Binding an exposed strand on a bacterial PH domain-containing protein

An exposed β-strand poses a mixed chemical problem: its backbone needs hydrogen-bond partners, its nonpolar side chains favor burial, and nearby charges must be paired or left in water. The target, a PH domain-containing protein from Bacillota, presents such a site, bordered by loops and a helix.

Target sequence: MFEQDMESALDNQKLKEEWVAALLGLMRQLKEWTVEQIKVWQAEAGDRVIPNVIELTTERNEQYIGRYYAPMLVITAENCLVEILPAGRFAIGAIGRVDMMSGRRSYSFLYSRRKGWVCMENRRPLTKELYLELLNQLA

Starting minibinder, 81 residues: MSVERELRYFLQVLAAVFKTGTNPANVRIYWGGDKAMTFKEFLEEAKEFAEKYGLDAEELIEVAKEGIKAAERYLERRRRR

Folding the sequences together gives this model.
Amino acid sequence: MFEQDMESALDNQKLKEEWVAALLGLMRQLKEWTVEQIKVWQAEAGDRVIPNVIELTTERNEQYIGRYYAPMLVITAENCLVEILPAGRFAIGAIGRVDMMSGRRSYSFLYSRRKGWVCMENRRPLTKELYLELLNQLA
Amino acid sequence: MSVERELRYFLQVLAAVFKTGTNPANVRIYWGGDKAMTFKEFLEEAKEFAEKYGLDAEELIEVAKEGIKAAERYLERRRRR
């Protein structure tokens, strides 16, 4: 009984560490892709359009892994605000979910060890091209 | 950049930060480039902007604390003055 409780706690801690690492990697990648794209938009437009990428921390409290701080992003532009943040975790074949939303519209990315990050709505792997496509649709 | 565009920028960022309840020390703001700005630095720029254009900085902060919808209503009222 004591050994099983300790094994469960170690498993949950390992899962928490894996999830937090996946989140940090994702948010860093999305921030980089967005910053790069902003430079492209500024060069193409010739106008001073100043979208912002905001790195923030949010507190989560989730079954099995407990409380933790997770990264999130907010992208603001003239007529849109897009939030990218961790959502609840799923039991079905995924370690967790990140939602990318603007008002009532959203897309979700599911993380699994086998597939990495995949867009739930269209089942496509997350790439720079897909991300920017979705960002444009939400803007 | 027009005054209305820059004002919208400040209100959007402030509202996003206040909505999350995040620790201000953990906020990093990227304005079109590589250099991150702290929230403290951003607040100072917002206050300087307000002073430059005769705006009430405390009112802007309070509007932003109410959220993005309140910020949009503030911008609409200002446009019609």
């Amino acid at each position: 009984m004591f050994e099983q409780d300790m094994e469960s706690a170690l498993d949950n801690q390992k899962l928490k560490e894996e999830w937090v690492a996946a989140l940090l990697g994702l948010m860093r990648q999305l921030k980089e892709w967005t910053v790069e794209q902003i430079k492209v938009w500024q060069a193409e437009a010739g106008d001073r359009v100043i979208p912002n990428v905001i790195e923030l921390t949010t507190e989560r409290n989730e079954q099995y892994i407990g409380r933790y701080y997770a990264p999130m992003l907010v992208i603001t532009a003239e007529n849109c605000l897009v939030e990218i943040l961790p959502a609840g975790r799923f039991a079905i074949g995924a370690i967790g979910r990140v939602d990318m939303m603007s008002g009532r519209r959203s897309y979700s990315f599911l993380y699994s060890r086998r597939k990495g990050w995949v867009c739930m709505e269209n089942r496509r792997p997350l790439t720079k091209e897909l991300y920017l496509e979705l960002l444009n649709q939400l803007a | 950049m027009s005054v209305e565009r820059e004002l919208r920028y400040f209100l959007q960022v402030l509202a996003a930060v206040f909505k999350t309840g995040t620790n201000p020390a953990n906020v990093r703001i990227y304005w079109g480039g590589d250099k991150a700005m702290t929230f403290k630095e951003f607040l100072e720029e917002a206050k300087e902007f307000a002073e430059k254009y005769g705006l009430d900085a405390e009112e802007l902060i309070e509007v932003a604390k109410e959220g993005i919808k309140a910020a949009e209503r503030y911008l609409e009222r200002r446009r019609r003055r």

All structures and binding outcomes here are computed predictions, untested by experiment. Residues belong to the binder unless assigned to the target. Each round modifies the reference, the best design so far, and only changes that improve it are carried forward.

1. R5W replaces Arg5, which reaches from the first helix to form a salt bridge with target Glu78. Binding is expected to decrease relative to the reference. Trp5 touches target Val49 and hydrogen-bonds to target Glu78, but Val13 loses target Asn52, so the large ring may disturb the helix's seating.

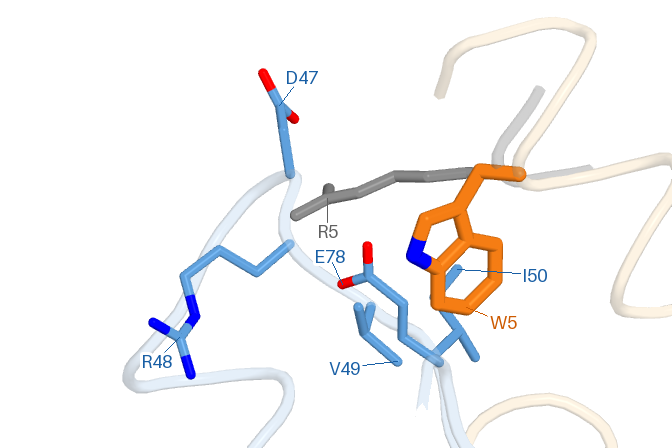
R5W beside target Val49 and Glu78, with the old side chain gray, the new one orange and target residues blue. These views use one predicted model apiece and draw its polar contacts as dashes; a bond that most other predictions lack is treated as absent in the text.

2. T20S removes a methyl group from Thr20, a first-helix residue resting against target Met72. Predicted affinity is gained, and this design becomes the reference. Ser20 meets target Leu56 instead, while Tyr9 gains target Val49, perhaps because the helix settles differently.

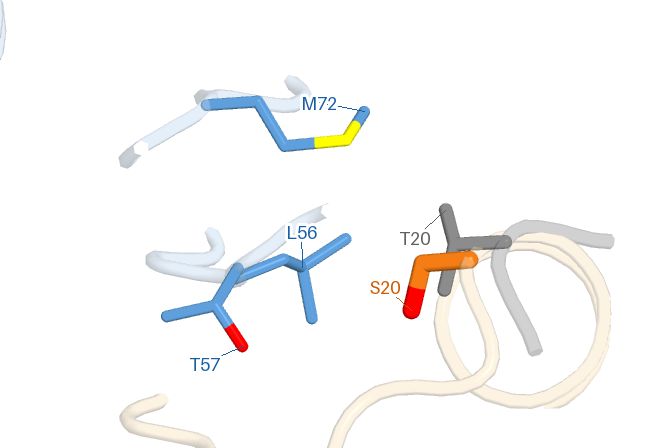
T20S with target Leu56, Thr57 and Met72.

3. Y9G removes a first-helix side chain that contacts target Val49, Ile50 and Ala77 and hydrogen-bonds to the backbone of target Ile50. The resulting sequence is predicted to bind more tightly and becomes the reference. Gly9 makes no lasting contact, but Glu6 now reaches target Ile50. Removing the ring may allow a better approach.

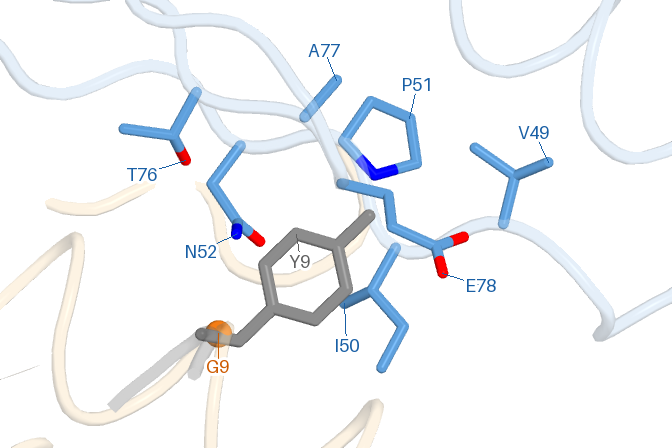
Y9G with target Val49, Ile50 and Ala77.

4. W31F and G32P alter the end of the binder's first strand. Trp31 lies against target Ile50 and Asn52, while the Gly32 backbone hydrogen-bonds to target Pro51 and Asn52. There is reason to expect weaker binding. Phe31 keeps only target Asn52, and Pro32 trades those bonds for contact with target Ile38, Gln42 and Ile50. Proline's missing amide hydrogen could matter, although neither change is isolated.

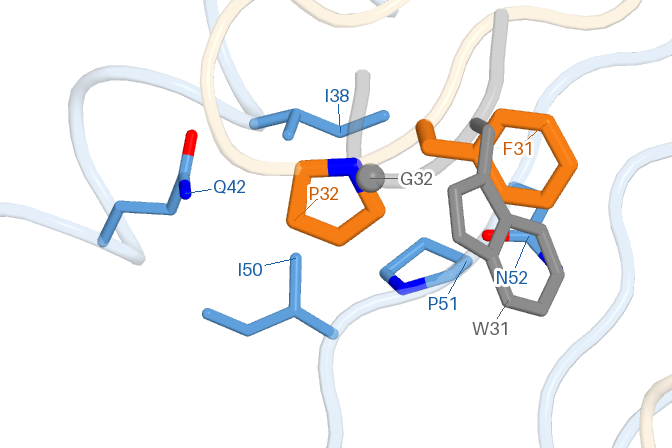
W31F and G32P with target Ile38, Gln42 and Ile50 to Asn52.

5. G9F puts a ring on Gly9, which has no stable partner. The model suggests that affinity stays about where it was. Phe9 touches target Val49, Arg5 shifts from target Arg48 to target Asp47 and Val49, and Glu6 loses target Ile50. These gains and losses may cancel.

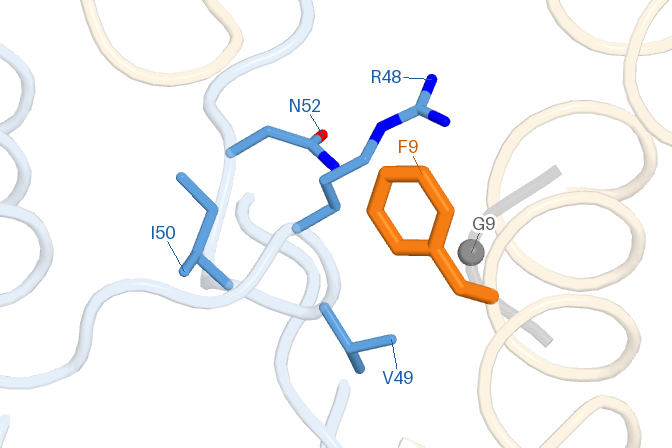
G9F with target Arg48, Val49, Ile50 and Asn52.

6. R5Y replaces Arg5, which now touches target Arg48 and bonds to its backbone, besides pairing with target Glu78. Binding is expected to stay level with the reference. Tyr5 retains only the packing against target Arg48, suggesting that the salt bridge is dispensable.

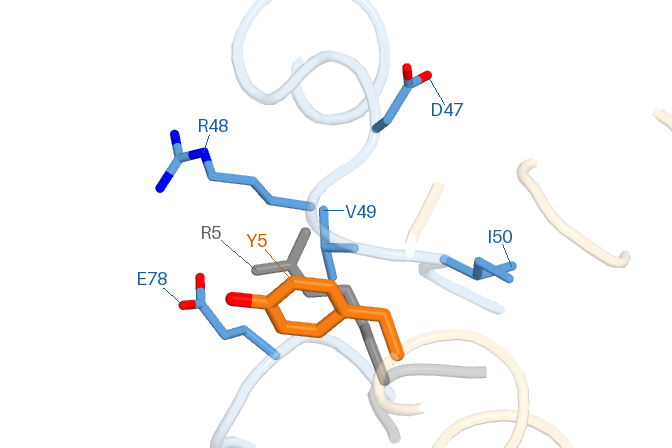
R5Y with target Arg48 and Glu78.

7. R5K keeps a positive charge where Arg5 engages target Arg48 and Glu78. Predicted affinity is neither appreciably gained nor lost. Lys5 touches target Glu78 without a salt bridge, and Glu6 and Trp31 lose target Ile50. The contacts do not explain why this is tolerated.

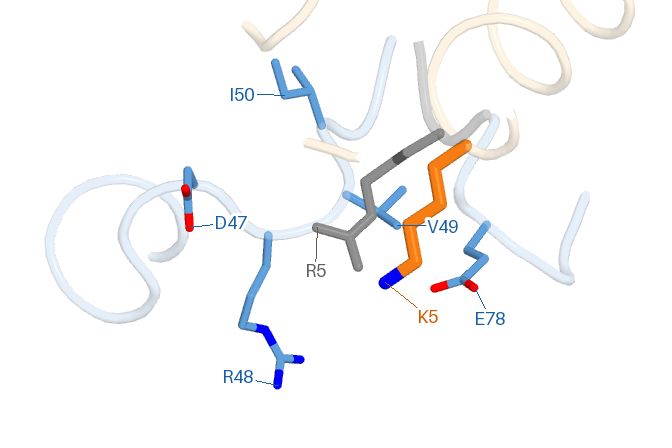
R5K with target Arg48, Ile50 and Glu78.

8. V27D places a carboxylate in the loop where Val27 rests on target Leu56. This sequence is predicted to bind far more loosely. Asp27 still meets the leucine, probably shedding water without a compensating partner. Farther away, Arg5 loses target Arg48 and Glu6 loses target Ile50.

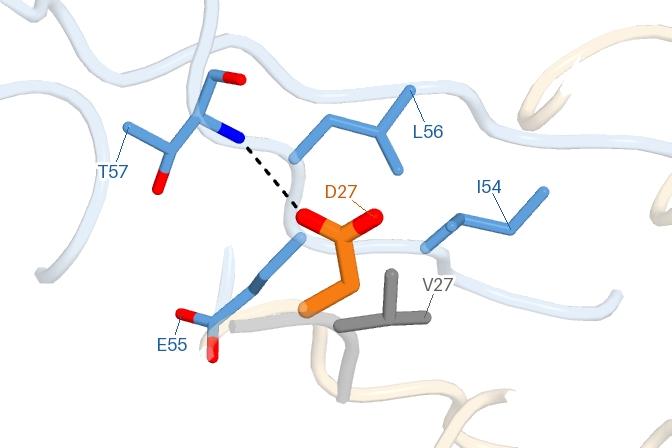
V27D with target Ile54 to Thr57.

9. T22S trims loop residue Thr22, which touches target Leu56 and hydrogen-bonds to the backbone of target Thr57. There is reason to expect neither stronger nor weaker binding. Ser22 loses the leucine but keeps the backbone bond and adds one to the threonine's side chain, so the hydroxyl seems sufficient.

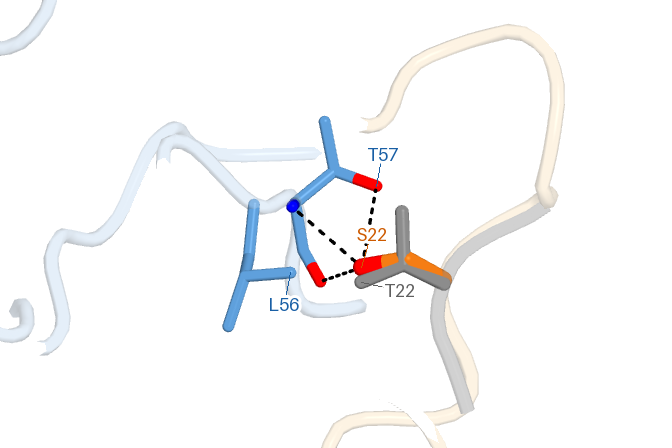
T22S with target Leu56 and Thr57.

10. R5F substitutes a nonpolar ring where Arg5 bonds to target Arg48 and Glu78. The model suggests lower affinity than before. Phe5 lies against target Arg48, as the tolerated Tyr5 does. Tyrosine's hydroxyl may better suit these charged surroundings, but the rings' own contacts do not distinguish them.

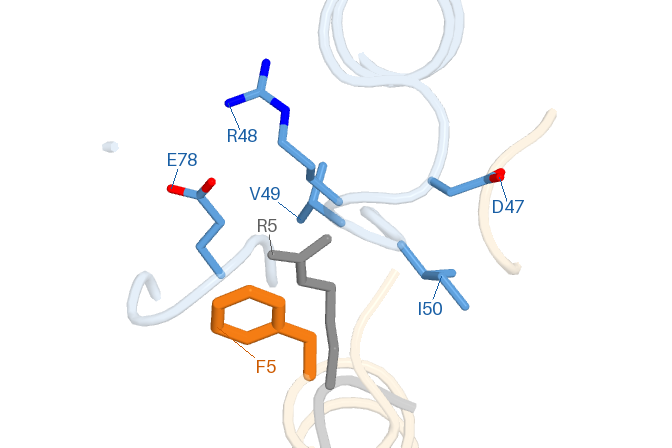
R5F with target Arg48 and Glu78.

11. V17F and V27Y enlarge first-helix Val17, which grazes target Ile54 and Leu56, and Val27, which sits on that leucine. Binding is expected to decrease sharply. Phe17 finds no stable partner, whereas Tyr27 touches both target residues. Crowding is plausible, but either change could be responsible.

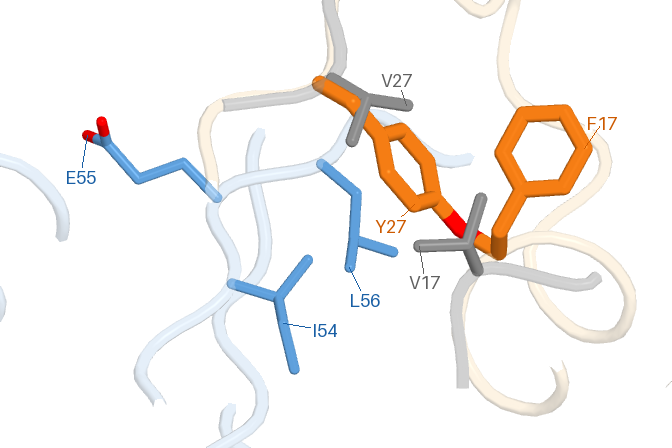
V17F and V27Y with target Ile54 to Leu56.

12. R5A shortens the arginine engaging target Arg48 and Glu78, while A16V enlarges Ala16, farther along the helix against target Val74. Predicted affinity is gained, and both changes enter the reference. Ala5 still touches target Arg48, and Val16 spans target Ile54 and Val74, although Lys19 loses its salt bridge to target Glu83. Added nonpolar burial may help, but the two contributions cannot be separated.

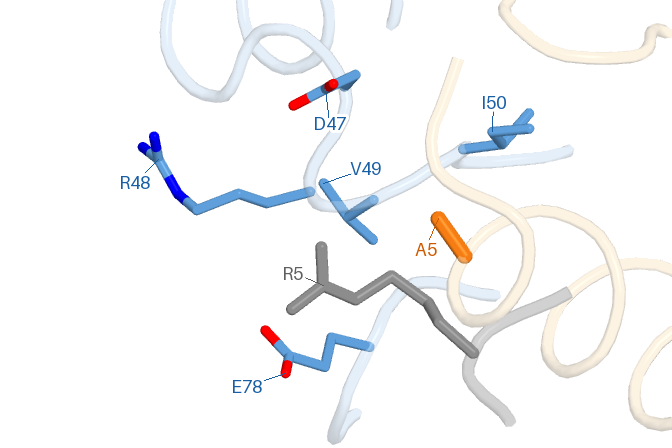
R5A with target Arg48 and Glu78.

13. W31Y exchanges the indole lying against target Ile50 and Asn52 for a phenol. The sequence is predicted to bind more loosely. Tyr31 keeps both partners, so the smaller ring may simply cover them less well.

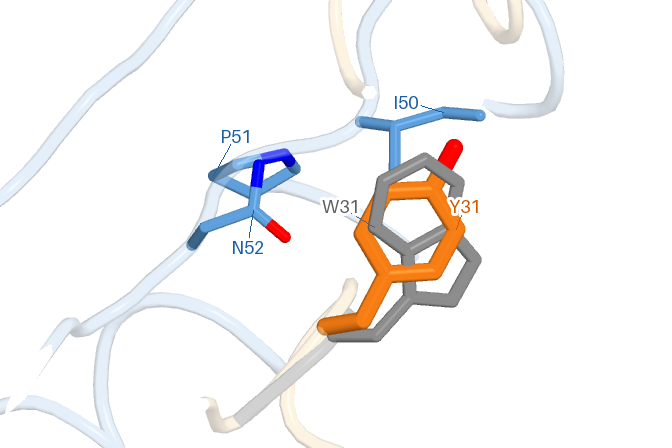
W31Y with target Ile50, Pro51 and Asn52.

14. R8H and W31Y alter first-helix Arg8, against target Glu78, and Trp31, against target Ile50 and Asn52. There is reason to expect weaker binding. His8 moves to target Val49, Tyr31 keeps its partners, and Gln12 loses its bond to the backbone of target Glu78. Given round 13, W31Y could account for the decline.

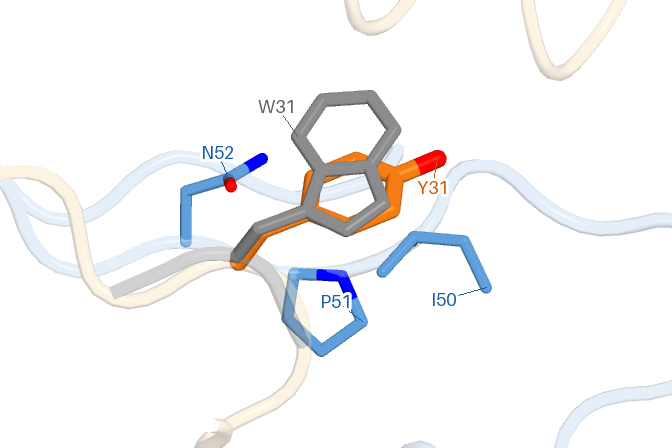
W31Y beside target Ile50 to Asn52.

15. G9F returns in a reference containing Ala5 and Val16, where Gly9 only brushes target Asn52. The model suggests much lower affinity. Phe9 contacts target Ile50 and Asn52, while Ala5, Glu6 and Val13 lose target Arg48, Ile50 and Asn52, respectively. The contrast with round 5 suggests that the altered helix no longer accommodates this ring.

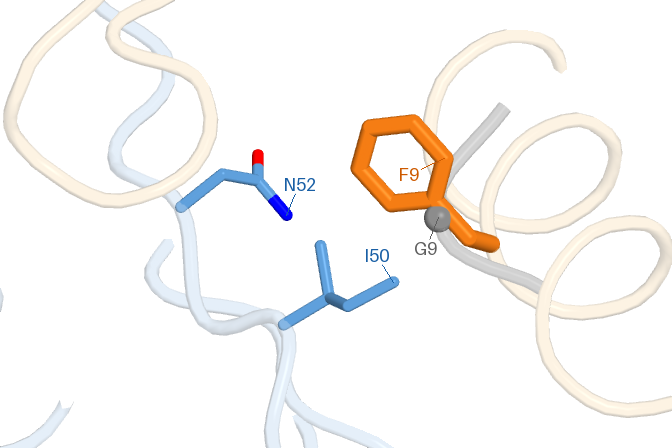
G9F with target Ile50 and Asn52.

16. M1P replaces the terminal Met1, which touches target Ile50. Binding is expected to stay roughly level. Pro1 contacts target Arg48 and Ile50, and Gly32 bonds to target Asn52. Extra contact at a presumably mobile chain end may be worth little.

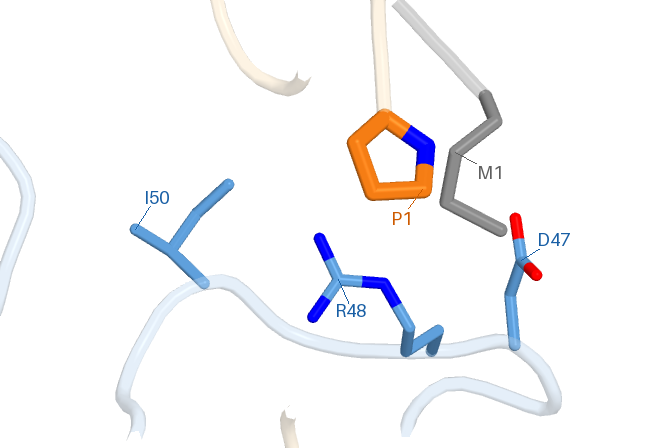
M1P with target Asp47, Arg48 and Ile50, the old binder superimposed on the new pose.

17. R8H alone replaces the arginine resting against target Glu78. Predicted affinity is essentially unchanged. His8 keeps that contact, though Gln12 loses its bond to the same residue's backbone. This supports W31Y as the likelier liability in round 14.

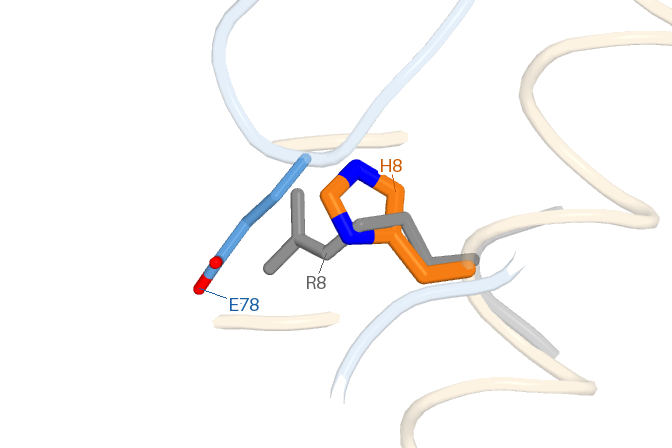
R8H with target Glu78.

18. R28Q and G33Y alter strand residue Arg28, which touches target Glu55 and pairs with its backbone, and loop residue Gly33, which skims target Val35, Ile38, Lys39 and Pro51. The sequence is predicted to bind far more loosely. Gln28 keeps only the backbone bond, Tyr30 loses target Glu55, and Tyr33 makes little contact. Removing charge near the glutamate or restricting the glycine loop could each contribute.

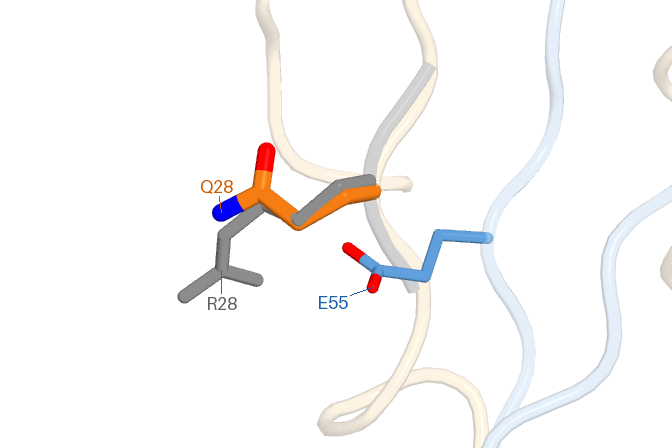
R28Q with target Glu55.

19. G9F and K40R change Gly9, lightly touching target Asn52, and second-helix Lys40, which has no stable target partner. There is reason to expect much weaker binding. Phe9 meets target Asn52 and Arg40 remains unengaged. Asp34 pairs with target Lys39, but Met1, Ala5 and Glu6 lose their contacts. The resemblance to round 15 implicates Phe9.

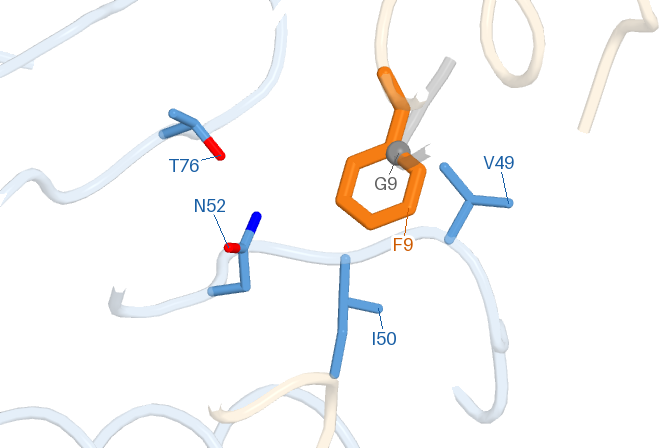
G9F with target Val49, Ile50, Asn52 and Thr76.

The best design is that of round 12, which carries R5A, Y9G, A16V and T20S. It is predicted to bind far better than the start, with a confidently modelled interface.

Final sequence: MSVEAELRGFLQVLAVVFKSGTNPANVRIYWGGDKAMTFKEFLEEAKEFAEKYGLDAEELIEVAKEGIKAAERYLERRRRR

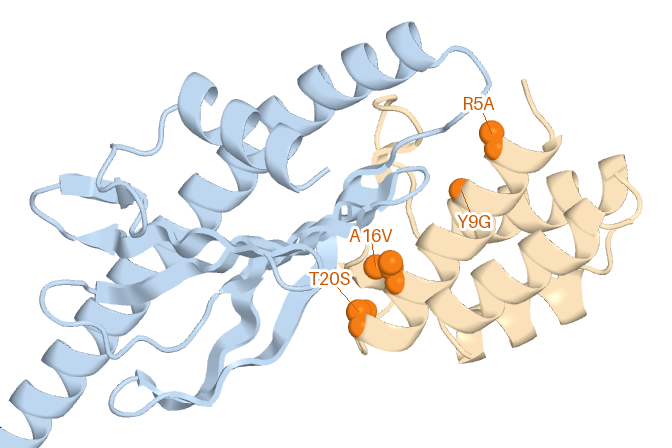
The final complex, with the target pale blue, the binder pale orange and side chains differing from the start as orange spheres.

The predictions favor a binder that pairs with the target's exposed backbone, joining Arg28, Tyr30 and Gly32 to target Glu55, Val53 and Pro51. Aromatic residues reinforce this pairing: Tyr30 hydrogen-bonds to target Lys31 and Glu55, and tryptophan is preferred to tyrosine at position 31. Compact nonpolar side chains, Val13, Val16 and Val27, cover target Ile54, Leu56 and Val74. Small hydroxyl-bearing residues suit positions 20 and 22, while Gln12 bonds to the backbone of target Ala77 and Glu78.

The predictions also favor leaving room along the binder's first helix, with glycine at position 9, while positions 1 and 8 tolerate the substitutions tried and position 5 needs no salt bridge. They disfavor phenylalanine or tryptophan at 5, a ring at 9 in the final helix, and a carboxylate at 27. On the less certain evidence of paired changes, they also discourage enlarging Val17 and Val27 together, or replacing Arg28 or the loop glycines at 32 and 33.